Designing a helical minibinder against an archaeal dUTP diphosphatase

The binder covers a surface of strands, loops and a short helical segment on the dUTP diphosphatase of a Candidatus Aenigmatarchaeota archaeon. The binder has 78 residues and meets this surface with two helices.

Target sequence: MLLIMEEGTIYVPEGIEDIGYKTKYSAGYDICSNETLKIPPKTSKLVDTGIIVKLNNKNIFASLFIRSSLPGKKNLMMLNSVGIIDPDYCGREDSIKMNLYNFGETESVIEKGERIGQIVFLKFEKPELNVIHDKELLDENNRGGFGSTDKKTN

Starting binder sequence: HKKLSEEEIKKELAYLKRARKMFEQAYRAQMRVLKSALKQTSDEENREAIKELMEEAKEAFEGGMKALKNQSERAKKS

Predicted starting complex, target first:
Amino acid sequence: MLLIMEEGTIYVPEGIEDIGYKTKYSAGYDICSNETLKIPPKTSKLVDTGIIVKLNNKNIFASLFIRSSLPGKKNLMMLNSVGIIDPDYCGREDSIKMNLYNFGETESVIEKGERIGQIVFLKFEKPELNVIHDKELLDENNRGGFGSTDKKTN
Amino acid sequence: HKKLSEEEIKKELAYLKRARKMFEQAYRAQMRVLKSALKQTSDEENREAIKELMEEAKEAFEGGMKALKNQSERAKKS
Repeated sequence: MLLIMEEGTIYVPEGIEDIGYKTKYSAGYDICSNETLKIPPKTSKLVDTGIIVKLNNKNIFASLFIRSSLPGKKNLMMLNSVGIIDPDYCGREDSIKMNLYNFGETESVIEKGERIGQIVFLKFEKPELNVIHDKELLDENNRGGFGSTDKKTN
Repeated sequence: HKKLSEEEIKKELAYLKRARKMFEQAYRAQMRVLKSALKQTSDEENREAIKELMEEAKEAFEGGMKALKNQSERAKKS
């Protein structure tokens, strides 16, 4: 029997609604700001959610996604666009923060308790890699594709 | 209601072009992650959840691009 039918633990700050998954088909766990703050034009602020996640499965990482309405309605974009949260970021002070940049012309306000995004939990593979320093151990035929410079024509 | 000089308009439009590129890069990165997750997921309910998140990411991107376009138009008008 796996007691870990609870696959992890999420701490939600007191006074913040634990919205969670909006429907049973939602991939994202909704998160709110744990603070009220103003973000001046052309600046960024770290918005503390106060949320701490501890997953029992260390082959899962958390990824942050901005609430879909914030860019259009509040002129906000998330810096560090994928927002990867490592599995060991789970101590008592390791609250999840969303780095929001105001690209607009006026101040944007985020209120405490306002929904600002979601956490998506994604499985990843961590292969063991054999490091080599001799390219002769690799195939001679190149795939190319990064502005490949293998001379062929002209 | 302050009228921008031709030079100030040019600088603002250059800034907005860079902001649009940042937004596009963020969107592309998010979609790359989600498409990879979709390739690795066989359960149909989980696949549908990932597709829904892709739609939400697209909505965020389109909203931001519209906001940036409107800001560009305001800069051009003064």

At the start, the binder's first helix lies against target K42, F65, M77, S81 and F103, while its second runs from target Y25 past Q118 and P71 to E105. All structures and binding outcomes here are predictions, with no experimental measurements behind them. Each variant changes the best design so far and is compared with it.

1. R74->Y is expected to weaken binding. In the second helix, binder R74 forms a salt bridge with target E105, whereas the uncharged tyrosine finds no steady partner. Binder Q71 also loses its packing against that glutamate. The lost charge pair is the likely cause, and the starting design is kept.

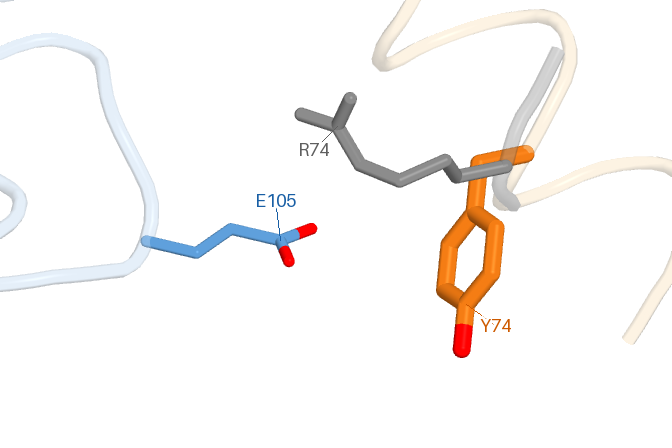
R74->Y beside target E105, with the old side chain in gray, the new one in orange and target residues in blue. The close-ups each come from a single predicted structure, whose polar contacts are dashed; a bond that most other predictions lack is treated as absent in the text.

2. The E59->Q + L68->I variant shows essentially unchanged predicted binding. Binder residue 59 only grazes target S68, with or without its charge, and isoleucine at 68 rests on target F103 as leucine does. These conservative changes preserve the contacts, and neither is adopted.

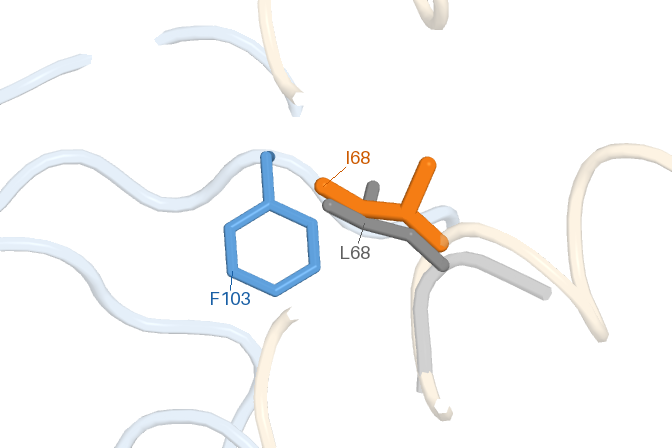
L68->I beside target F103.

3. E52->N is predicted to be favorable. The glutamate, in the binder's second helix, has no steady contact, but the shorter, neutral asparagine hydrogen bonds to the backbone of target Y25. Nearby, binder E48 and A49 gain packing on Y25, and binder E45 forms a salt bridge with target K24. The helix appears to settle more closely against this loop, and the change is carried forward.

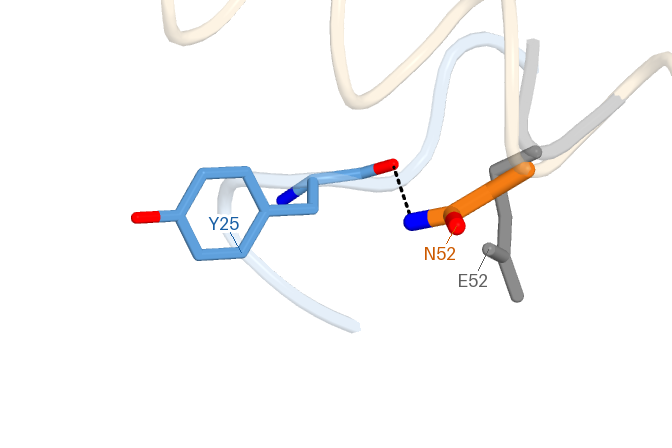
E52->N beside target Y25.

4. In terms of predicted binding, K17->Q + L53->S + R74->K is a large step backward. No reliable binding arrangement emerges, so only the old contacts can guide us. Binder K17 has no steady partner, and lysine at 74 retains the charge that pairs with target E105. Binder L53, however, packs against target A27, F65 and V120, a nonpolar patch poorly suited to a small, polar serine. That change is the chief suspect, though it is not tested alone. All three are discarded.

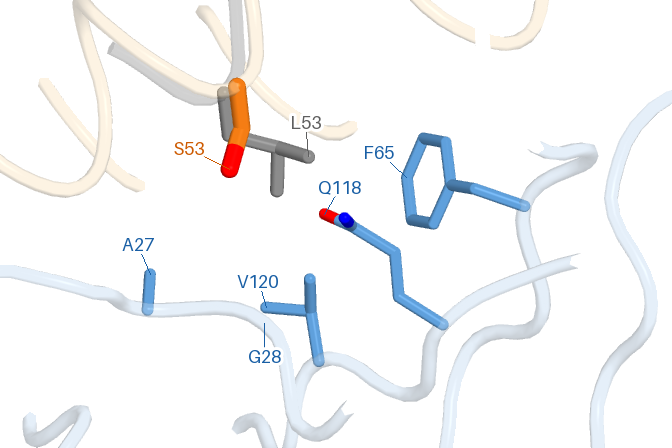
L53->S with target A27, G28, F65, Q118 and V120.

5. With M22->R + E45->I + A49->G, predicted binding comes out stronger than for the best design so far. Binder I45 gives up the salt bridge to target K24 and packs on both K24 and Y25. Binder A49 rests on target residues 25 to 27; glycine instead makes a backbone-to-backbone hydrogen bond with Y25, perhaps because losing the methyl group allows a closer approach. In the first helix, binder residue 22 trades packing on target M77 for a glancing contact with L79. Credit cannot be divided among the three, and all are carried forward.

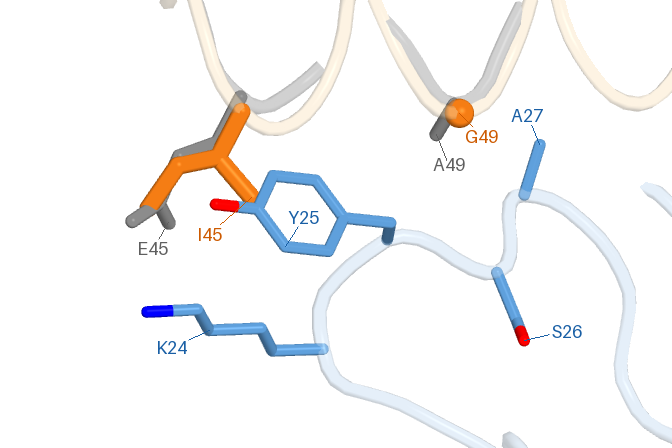
A49->G and E45->I with target K24, Y25, S26 and A27.

6. Calculations indicate that A26->H is neutral toward complex formation. This first-helix alanine packs on target S81. Histidine keeps that contact, reaches target L79 and hydrogen bonds to the backbone of target M78. The added contacts bring no clear gain, for reasons they do not reveal, and the change is not kept here.

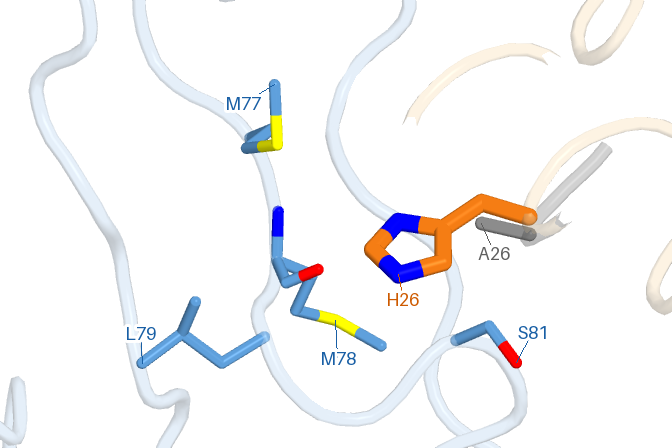
A26->H with target M77, M78, L79 and S81.

7. A60->M is expected to leave binding about as it is. Both side chains pack on target S68 and P71 from the second helix. Elsewhere, binder I45 loses contact with target K24, and binder L53 with target F65. There seems to be room for a flexible, longer side chain but no net reward, so alanine stays.

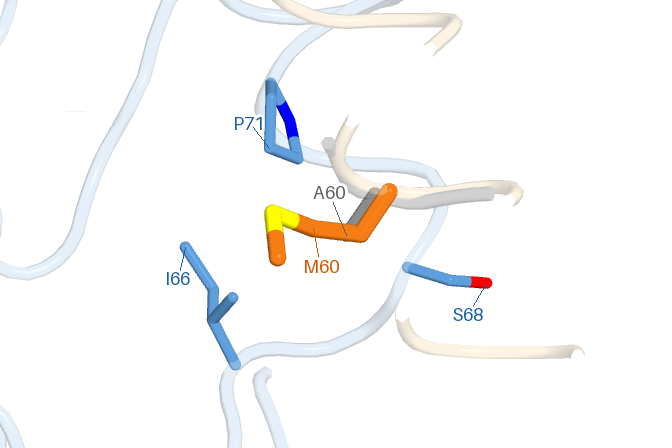
A60->M with target I66, S68 and P71.

8. The A19->V + A26->H variant shows better predicted binding. Binder A19 only brushes target M77, while the larger valine packs against target F103, adding nonpolar contact with an aromatic ring. Binder H26 repeats its contacts from variant 6 and also touches target M77. Since histidine alone makes no clear difference, the gain probably depends on valine, either by itself or in cooperation with histidine. Both are carried forward.

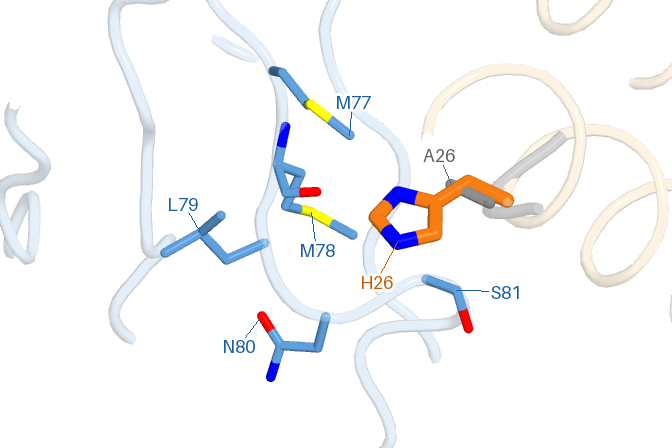
A26->H with target M77, M78, L79, N80 and S81.

9. I9->V + E56->D has no appreciable predicted effect on binding. Binder residue 9 makes no steady target contact in either form. In the second helix, aspartate at 56 preserves the hydrogen bond to target Q118 despite being one carbon shorter than glutamate. Neither change is adopted.

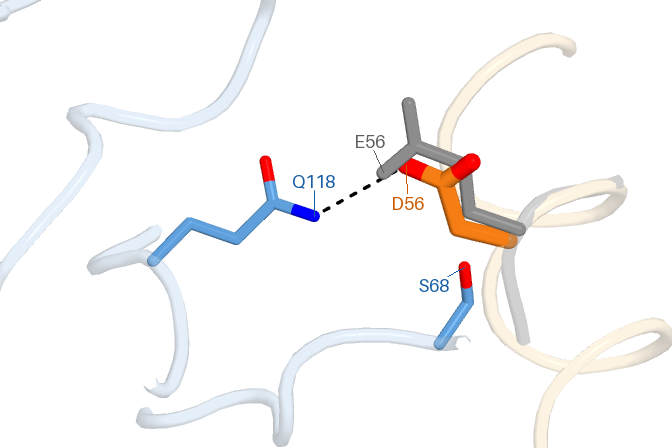
E56->D with target S68 and Q118.

10. For predicted binding, H26->Y + L53->F is a step backward from the best design so far. Binder Y26 packs on target M78 and S81, but lacks histidine's backbone hydrogen bond and its contacts with M77 and L79. Binder F53 keeps target F65, Q118 and V120 as neighbors while exchanging A27 for G28. Either larger ring may fit less well, and a new contact between binder Q30 and target V82 does not compensate. The pair is discarded.

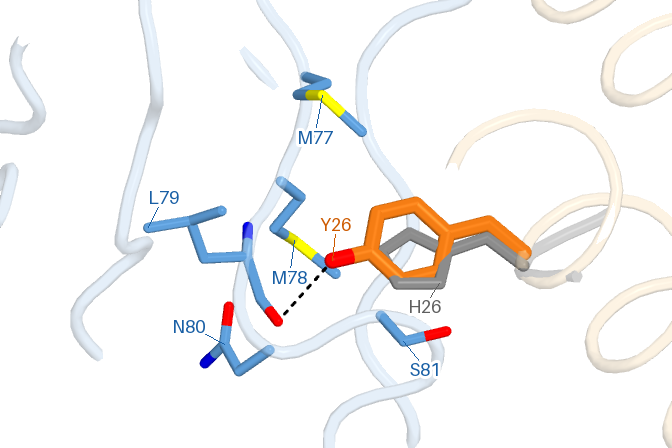
H26->Y with target M77, M78, L79, N80 and S81.

11. With A60->L + L68->F + Q71->E, computed binding comes out weaker. Binder L60 adds a contact with target I66, and binder F68 still packs on target F103. Binder E71 replaces glutamine's hydrogen bond to the F103 backbone with bonds to target N75 and the E105 backbone. Binder Y15 and F23 also lose interactions with F103. Crowding by the new ring or a negative charge near E105 could be responsible, and none of the changes is kept.

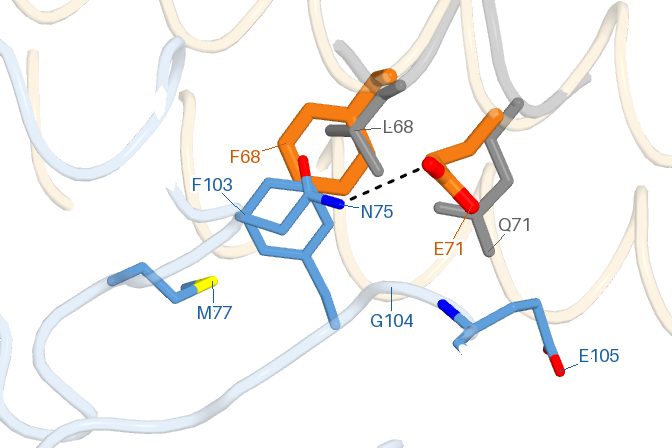
Q71->E and L68->F with target N75, M77, F103, G104 and E105.

12. Calculations indicate that E56->I disfavors complex formation. Isoleucine cannot replace the glutamate's hydrogen bond to target Q118, and it makes only glancing contact with target I66, S68 and Q118. Binder H26 also loses its bond to target M78 and its packing on L79, and binder V33 parts from target V82. Since aspartate is tolerated, position 56 seems to need a hydrogen-bonding group. Glutamate stays.

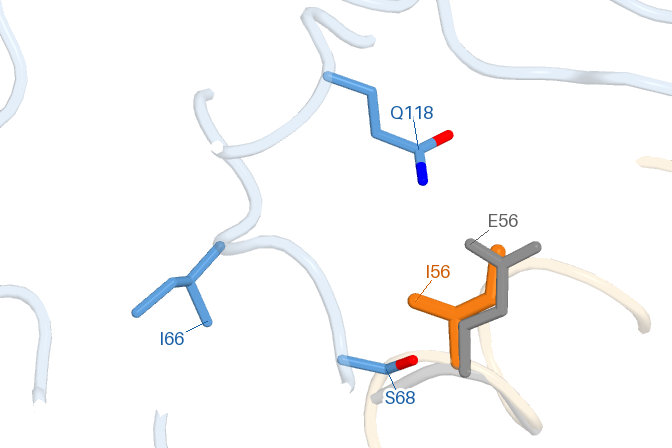
E56->I with target I66, S68 and Q118.

13. A29->V + E56->D is expected to leave binding roughly unchanged. In the first helix, valine turns a light touch on target S81 into packing, and binder D56 again bonds to target Q118. Binder H26 and V33 lose the same contacts as in variant 12, which suggests that the missing Q118 bond matters more there than these distant shifts. Neither change is adopted.

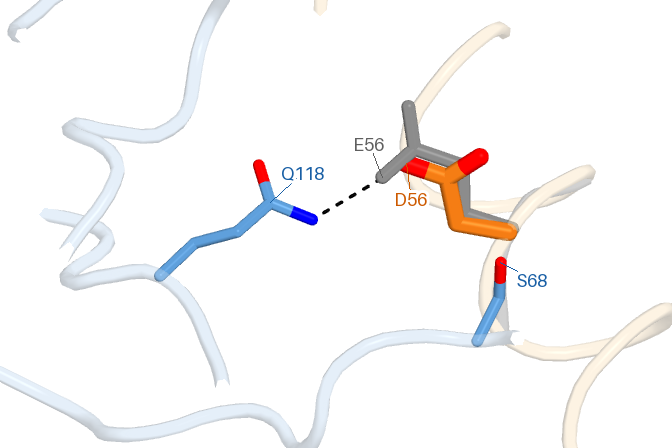
E56->D with target S68 and Q118.

14. The V19->E + G49->D + I50->R variant shows much poorer predicted binding. Binder E19 puts a charge where valine packs on target F103, and it loses that contact. Binder D49 packs on target Y25 and S26 and bonds to the S26 backbone, where glycine only skims the loop. Binder R50 loses isoleucine's light touch on target A27. Binder Y15 and F23 also lose interactions with F103, and binder H26 its bond to target M78. Disruption around F103 is a plausible cause, but no single change is isolated. All are discarded.

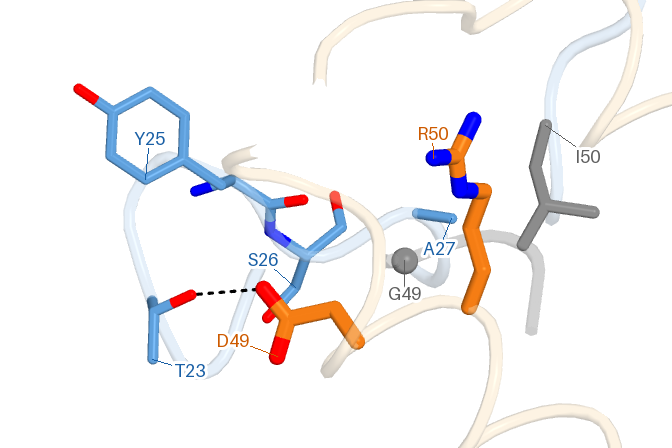
G49->D and I50->R with target T23, Y25, S26 and A27.

15. L53->V + E56->D + A60->M has little predicted effect on binding. Binder V53 no longer reaches target Q118 but still covers A27, F65 and V120, consistent with a need for nonpolar packing there. Binder D56 keeps the Q118 bond, and binder M60 adds contact with target I66. Binder G49 regains its backbone bond with target Y25, while binder F23 loses contact with target F103. These shifts may offset one another, and the changes are not kept.

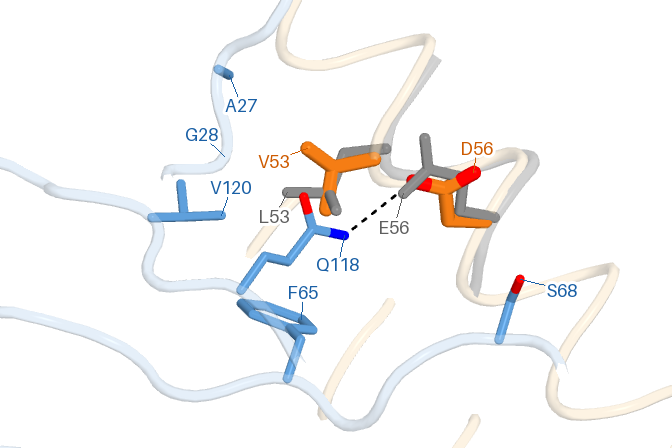
L53->V and E56->D with target A27, G28, F65, S68, Q118 and V120.

16. In terms of predicted binding, F23->L + A60->P + L68->M is a step backward. Binder F23 spans target P71, M77 and F103, whereas leucine reaches only M77. Binder P60 packs on target I66, S68 and P71, but proline lacks the backbone NH that helps hold a helix together. Binder M68 preserves the contact with target F103. The smaller side chain at 23 and strain at 60 are both plausible causes, and the variant is discarded.

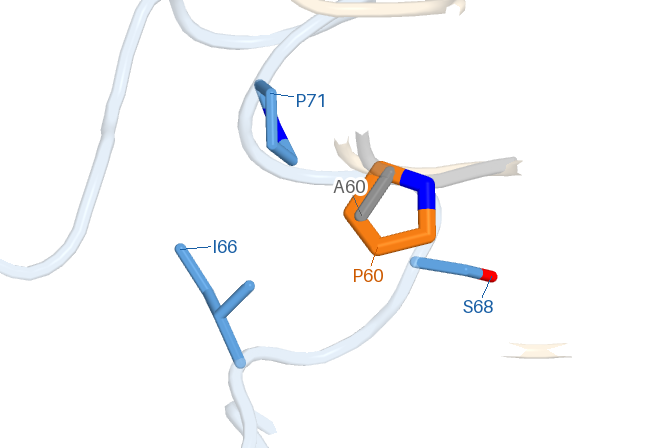
A60->P with target I66, S68 and P71.

The best design overall is variant 8, which carries A19->V + M22->R + A26->H + E45->I + A49->G + E52->N. It is predicted to bind far better than the starting design, with a confidently modelled interface. The hydrogen bonds first seen at binder N52 and G49 are not steady features of this final model.

Final binder sequence: HKKLSEEEIKKELAYLKRVRKRFEQHYRAQMRVLKSALKQTSDEINREGIKNLMEEAKEAFEGGMKALKNQSERAKKS

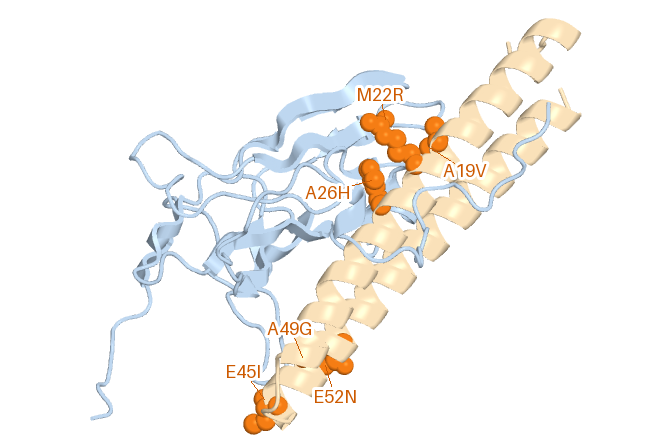
The whole final complex, with the target in pale blue, the binder in pale orange and side chains that differ from the start as orange spheres.

For this target, the predictions favor nonpolar packing at two main sites. Binder V19, F23, A67 and L68 surround target F103, with F23 also reaching P71 and M77. Binder position 53 covers target A27, F65 and V120, where leucine or valine serves. At the target's K24 and Y25 loop, the favored combination is binder I45, G49 and N52.

Around these sites, the predictions favor an acidic side chain at binder 56 for target Q118 and arginine at binder 74 for target E105. Binder Y15, H26, Q30 and Q71 supply hydrogen bonds to the target backbone, and binder E12 pairs with target K42, although most of these are never tested alone. Binder position 60 accepts alanine or methionine.

The predictions argue most directly against isoleucine at binder 56 and tyrosine at 74. With less certainty, because the changes come in groups, they also discourage charge at 19 or 71, serine at 53, larger rings at 26, 53 or 68, a smaller side chain at 23 and proline within the second helix.